The surface this nanobody covers combines helical residues, β-strands and adjoining loops, with acidic, basic and hydrophobic side chains close together. It belongs to the ferrous iron transporter FeoA-like domain-containing protein.

Target sequence: MQTLREAKCGQTVTVVKITGEGATKRRIMDMGITKGTQIYIRKVAPLGDPVEVTVRGYELSIRKADAEIILVE

Starting nanobody: QLQLVESGGGLVQPGGSLRLSCEASGFTLRPPIMGWYRQAPGKQRELVAFILVTGYTDYADSVKGRFTISRDNAKNTVYLQMNSLRPEDTAIYYCATSRRLTDDIRGDFKYWGKGTPVTVSS

Modelled complex:
């Protein structure tokens, strides 16, 4: 189990948990990232920020602070 | 490339209602966010409402309880139901969207329609 920030380009991972709280967790969930969501890692910028993914049929750019609180397997 | 076409604007009396529509067209993936902005003469363009593909909505405080945003994902169309209209709602209303979503969603609208004018006047 790792965070989304550590996932490698070309992997598809599944969300296990969002460890953030309050408005940050709610915002991430409102963007379509919830437990069981599959995320395809399309591109990882230098230093792992941002992580570019495909989720639920659309592209999403996730900065490291949000990627670090999304646990995936 | 996305193209946005607004419709439904017009002249209405205070207390009246209008329903705006905006169709997004193009061959790309379903837009993850669609929204409405407005600009009154001499003022900056302001966010009215947005809706995510997940169904999440948010509104400017000035329209909350009077306006309802909705979307039809199959048609890539967003709607704005405007009830209890006031003269201060007079503006050009713009549809906006993006092909991708970032975690700072309020600043990321890339595609804009030409606008549909709404006038609320006696």

On the target, helices supply R27, D30, M31 and D66; strands supply R42, E52, V55 and Y58 through I62; and loops supply G32, R56 and R63. Numbering runs sequentially along each chain, not by an antibody scheme. All structures, and the effects of all substitutions, are computed rather than measured.

## Mutant 1: R100K and D103S

Both substitutions lie in CDR3. The starting nanobody cannot be placed reliably on the target, so the old residues' partners are unknown. This variant is predicted to bind more tightly and becomes the current lead.

K100 forms a salt bridge with target E52 and rests against E59. S103 nestles among target M31, I62 and D66, hydrogen bonding to D66 and the R63 backbone, while its own backbone bonds to R27 and pairs with that of S61. Removing a negative charge beside target D66 plausibly helps, although neither substitution is tested alone.

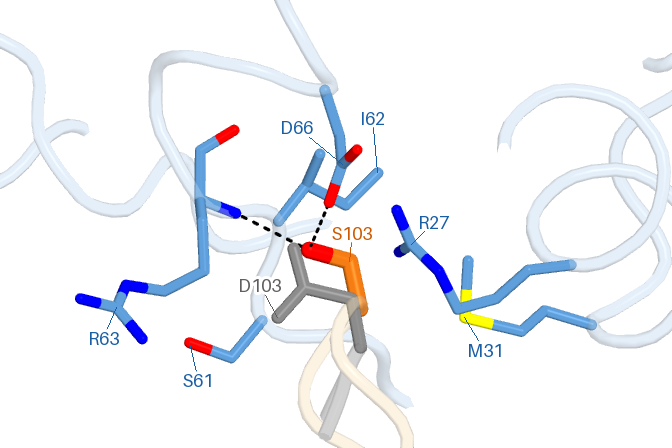
D103S, with the old side chain gray, the new one orange, and target R27, M31, S61, I62, R63 and D66 blue. Only one of the repeated predictions is pictured each time, with dashes for its possible hydrogen bonds; some don't hold up in repeat predictions, and the text doesn't count them.

## Mutant 2: R30T and L101S

In CDR1, R30 only grazes target G57 and Y58. In CDR3, L101 lies against target M31 and L60 and makes backbone hydrogen bonds with E59 and S61. When you put R30T and L101S into the binder, predicted affinity falls sharply, so neither is kept.

No dependable pose emerges. Losing leucine's hydrophobic contacts is a possible cause, but this pair cannot separate the two effects.

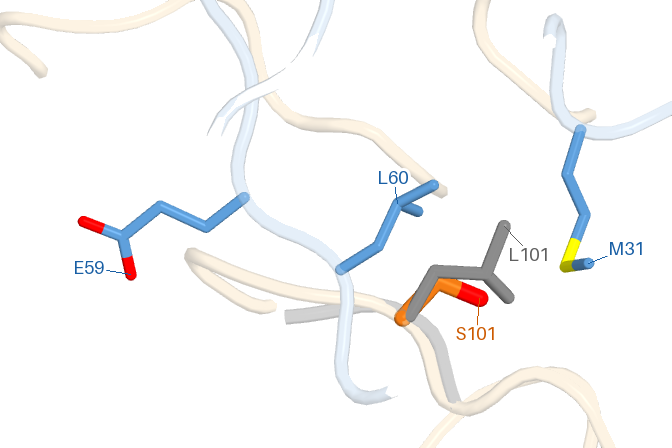
L101S beside target M31, E59 and L60.

## Mutant 3: L101S

Here the only change is to the leucine resting on target M31 and L60. L101S renders the binder far less potent in predicted binding, and the lead is unchanged.

Again the binder has no clear placement, so L101S is enough to cause such a loss without R30T. Serine can make the same backbone bonds, which suggests that leucine's nonpolar side chain holds this segment against the target strand.

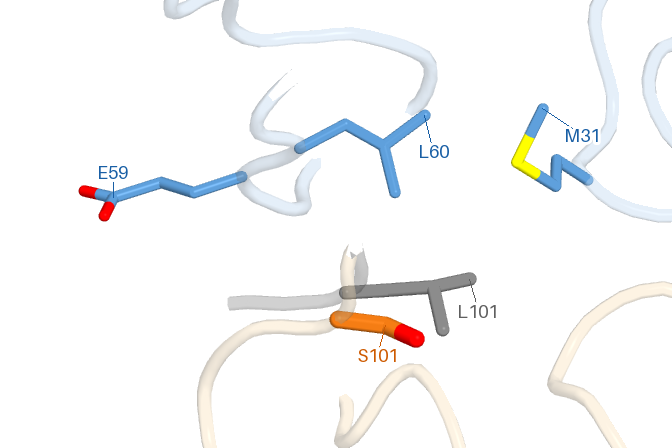
L101S with target M31, E59 and L60.

## Mutant 4: S103V

Valine replaces the CDR3 serine that sits among target M31, I62 and D66. With S103V, the modelled association seems to deteriorate severely, and S103 stays.

The pose becomes uncertain. Valine lacks a hydroxyl to offer target D66 or the R63 backbone, and its branched side chain may crowd the site.

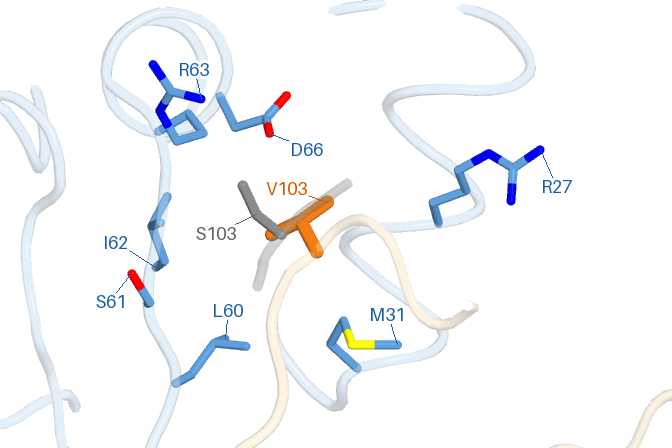
S103V among target R27, M31, I62, R63 and D66.

## Mutant 5: T54I and Y56R

In CDR2, T54 hydrogen bonds to the backbone of target D30 and touches D30 and M31, while Y56 leans on D30. Carrying T54I and Y56R, the binder is expected to attach less firmly, and the pair is dropped.

Both new residues contact target D30, as does binder L52, and the arginine adds a salt bridge to it. However, threonine's hydrogen bond disappears, S103 leaves target I62, and I105 leaves target M31. The new charge pair apparently cannot repay these losses.

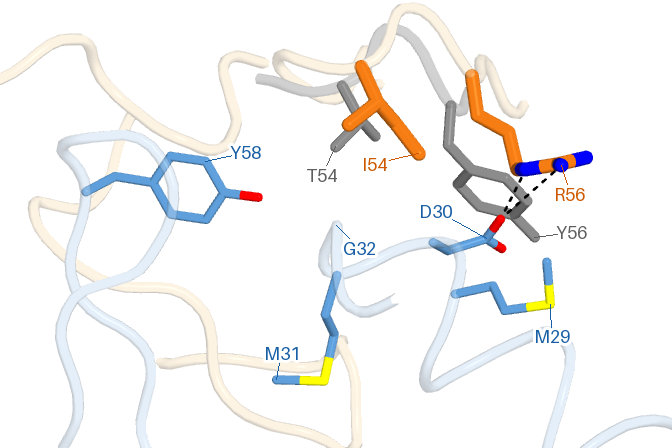
T54I and Y56R near target D30, M31 and G32.

## Mutant 6: I105F

I105 in CDR3 lies against target R27 and M31. The I105F variant is predicted to bind about as tightly as the current lead, which keeps its isoleucine.

Phenylalanine retains the contact with target R27 but not M31. The position seems to accept a larger hydrophobic group without profiting from it.

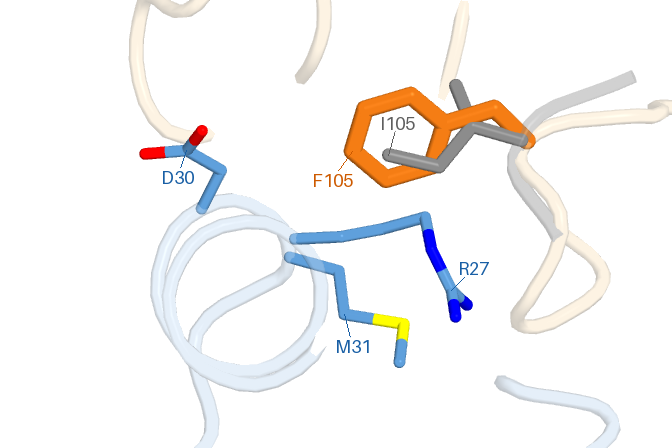
I105F beside target R27, D30 and M31.

## Mutant 7: T54N and K100Y

These substitutions replace the CDR2 threonine bonded to the target D30 backbone and the CDR3 lysine paired with target E52. When you put both into the binder, computed affinity drops steeply, and the lead stands.

The new contacts cannot be assigned with confidence. Tyrosine cannot form the salt bridge, and asparagine may not reproduce threonine's bonding geometry, so either could be responsible.

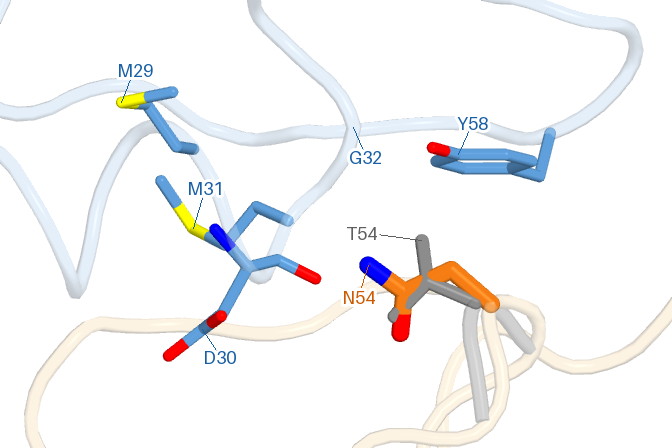
T54N laid onto the earlier design's pose, near target D30, M31 and G32.

## Mutant 8: R99Y

R99 in CDR3 makes only glancing contact with target E59. R99Y renders the binder less potent in predicted binding and is set aside.

Y99 makes a backbone hydrogen bond with target E59. Binder L52 and L101 gain contacts with target M31 and Y58 respectively, while binder L29 loses E59. These contacts do not readily explain the decline.

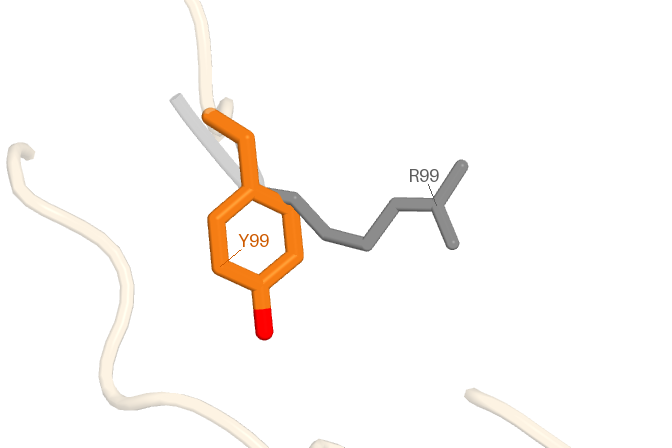
R99Y with the old binder laid onto the new pose and no target residue close enough to draw.

## Mutant 9: S103L and I105Q

Within CDR3, S103 hydrogen bonds to target D66, and I105 covers target R27 and M31. With S103L and I105Q, the modelled association seems to weaken, so neither carries forward.

No reliable pose is found. Like valine, leucine adds bulk and removes the hydroxyl at 103, though a polar glutamine near target M31 could also contribute.

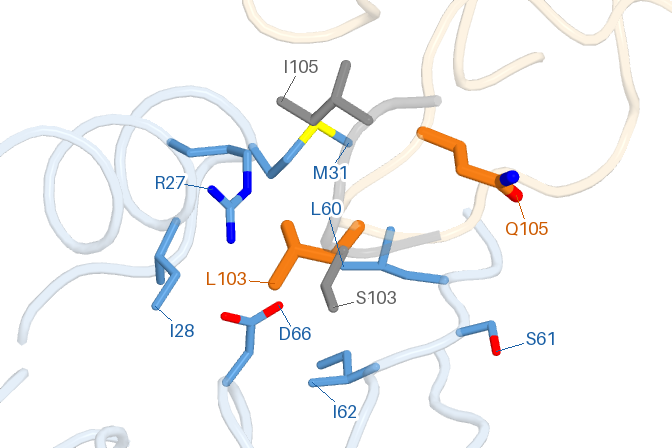
S103L and I105Q near target R27, M31, I62 and D66.

## Mutant 10: Y56K

Y56 in CDR2 rests against target D30. Carrying Y56K, the binder is expected to attach more firmly, and this mutant becomes the current lead.

K56 still touches target D30, and binder L52 now joins it. A flexible, positive side chain probably suits this acidic neighbor, although no salt bridge appears. Arginine was also positive in mutant 5, but T54I may have masked any benefit.

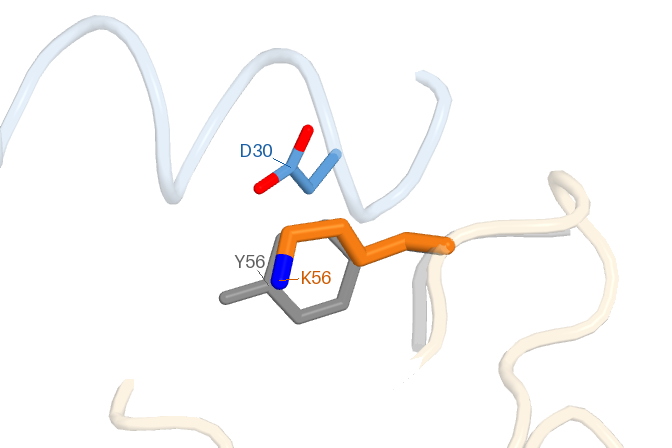
Y56K beside target D30.

## Mutant 11: V53F

V53 in CDR2 contacts target Y58. The V53F variant is predicted to bind more tightly than the current lead and takes its place.

The phenyl ring reaches target M31, R56 and L60 as well as Y58, and binder R30 settles against Y58 too. The larger side chain likely fills a mostly hydrophobic patch between helix and strand that valine cannot span.

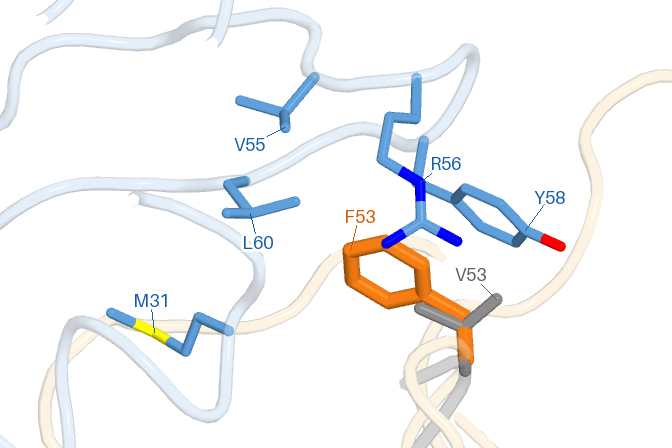
V53F among target M31, V55, R56, Y58 and L60.

## Mutant 12: L52Y and T102I

L52 in CDR2 touches target D30, while T102 in CDR3 just brushes target M31 and S61. When you introduce L52Y and T102I, predicted affinity falls a long way, and both are discarded.

The binder shifts. Y52 hydrogen bonds to target R27 and contacts D30 and M31, and the I102 backbone also bonds to R27. Binder I33 and L101 gain contacts, but F53 loses target L60, and K100 parts from target E52 and E59. The new interactions seem to cost more valuable ones.

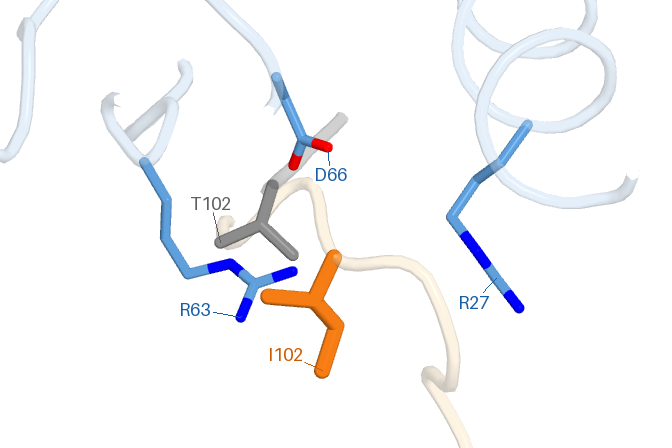
T102I with the old binder laid onto the new pose, near target R27, R63 and D66.

## Mutant 13: F53I and S103D

F53 spans target M31, R56, Y58 and L60, and S103 bonds to target D66. Together, F53I and S103D render the binder much less potent in predicted binding, leaving the lead as it is.

I53 reaches only target Y58. D103 touches target R63 but loses serine's hydrogen bonds and brings a negative charge close to D66. Binder T54 and I105 also lose target M31. Poorer packing and charge repulsion probably both matter.

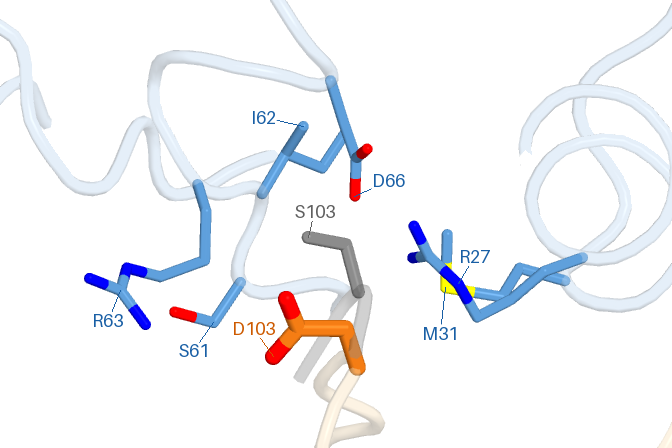
S103D among target R27, M31, R63 and D66.

## Mutant 14: L29H and T54Y

L29 in CDR1 lies against target E59, and T54 in CDR2 engages target D30 and M31. With L29H and T54Y, the computed association seems to deteriorate greatly, and the pair is rejected.

The binder has no trustworthy placement. Tyrosine may be too long to replace threonine's hydrogen bond, but a cost from histidine cannot be excluded.

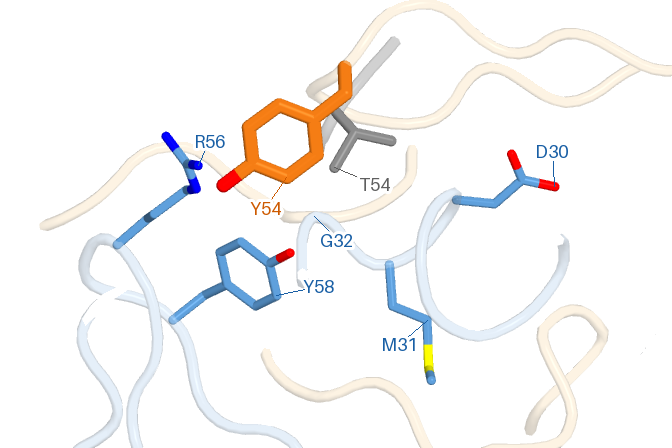
T54Y near target D30, M31, G32, R56 and Y58.

## Mutant 15: F53L and S103G

Smaller residues replace the ring lying across target M31, Y58 and L60 and the serine bonded to target D66. Carrying F53L and S103G, the binder is expected to attach far less firmly, so the lead remains.

L53 contacts only target Y58, and G103 keeps only the backbone bond to target R27. Although the effects are not separated, they suggest that hydrophobicity alone at 53 and smallness alone at 103 cannot preserve the contacts.

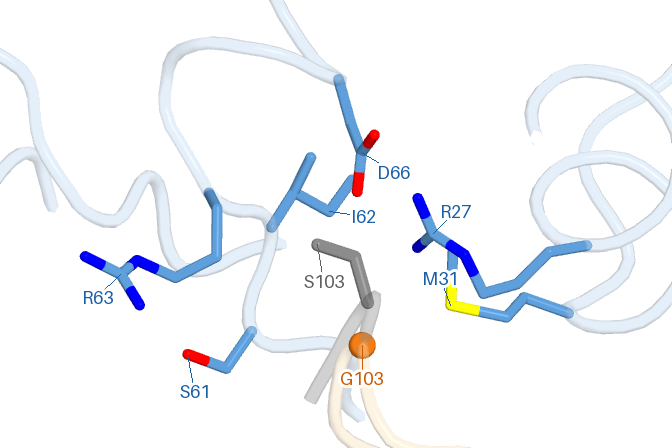
S103G among target R27, M31, S61 and D66.

## Mutant 16: D108S

D108 in CDR3 has no consistent partner on the target. The D108S variant is predicted to bind more tightly and becomes the current lead.

S108 has no regular partner either, and binder T54 loses its packing against target D30 while keeping the hydrogen bond. The contacts do not explain the gain; an effect on loop shape or overall charge is possible.

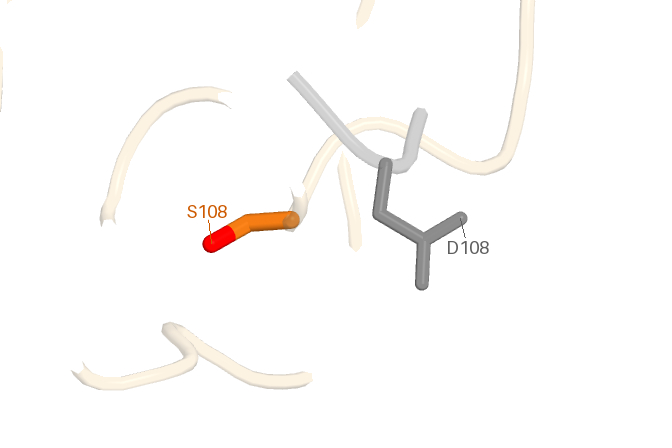
D108S, with no target residue close enough to draw.

## Mutant 17: F53V and I105F

F53 covers the patch around target Y58 and L60, and I105 touches target R27 and M31. When you put F53V and I105F into the binder, predicted affinity falls, and neither is retained.

F105 contacts target R27, D30 and M31, but V53 reaches only Y58, and binder R30 loses its hold on that tyrosine. Because I105F was neutral in an earlier lead and V53F was favorable alone, losing the ring at 53 is the likelier cause.

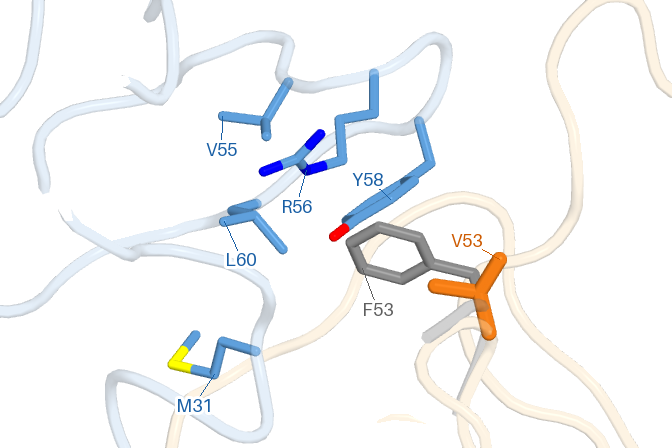
F53V among target M31, V55, R56, Y58 and L60.

## Mutant 18: T102F

T102 in CDR3 skims target M31 and S61. T102F renders the binder neither more nor less potent in predicted binding, and threonine stays.

F102 rests against target S61. Laying a ring on this small polar residue probably buries too little hydrophobic surface to help.

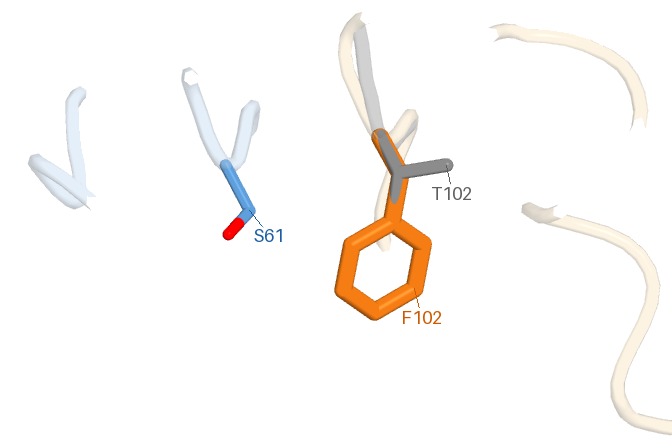
T102F beside target S61.

## What this target wants from a binder

The best design is mutant 16, which carries V53F, Y56K, R100K, D103S and D108S. It has a confidently modelled interface and is predicted to bind far better than the starting nanobody.

Final sequence: QLQLVESGGGLVQPGGSLRLSCEASGFTLRPPIMGWYRQAPGKQRELVAFILFTGKTDYADSVKGRFTISRDNAKNTVYLQMNSLRPEDTAIYYCATSRKLTSDIRGSFKYWGKGTPVTVSS

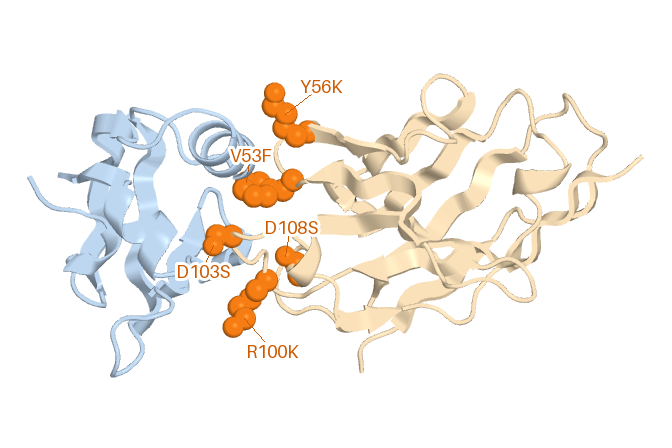
The final complex, with the target pale blue, the binder pale orange, and side chains that differ from the start as orange spheres.

The predictions favor a CDR3 that pairs its backbone with target E59 and S61. Along that loop, they favor a positive K100 for target E52, a hydrophobic L101 for target M31 and L60, and a small, hydroxyl-bearing S103 for target D66 and the R63 backbone. Binder position 105 accepts isoleucine or phenylalanine, and 102 accepts threonine or phenylalanine. Serine is preferred to aspartate at 108, for reasons that remain unclear.

In CDR2, they favor an aromatic F53 spanning target M31, R56, Y58 and L60, with K56 beside target D30. T54 and its hydrogen bond to the target backbone appear worth keeping, although it is only ever replaced alongside another residue. From CDR1, R30 and P32 add contacts with target Y58.

The predictions argue against serine at binder position 101, tyrosine at 99, smaller aliphatic residues at 53, and acidic or bulkier nonpolar residues at 103. They also caution against adding contacts at the expense of those that already hold the interface together.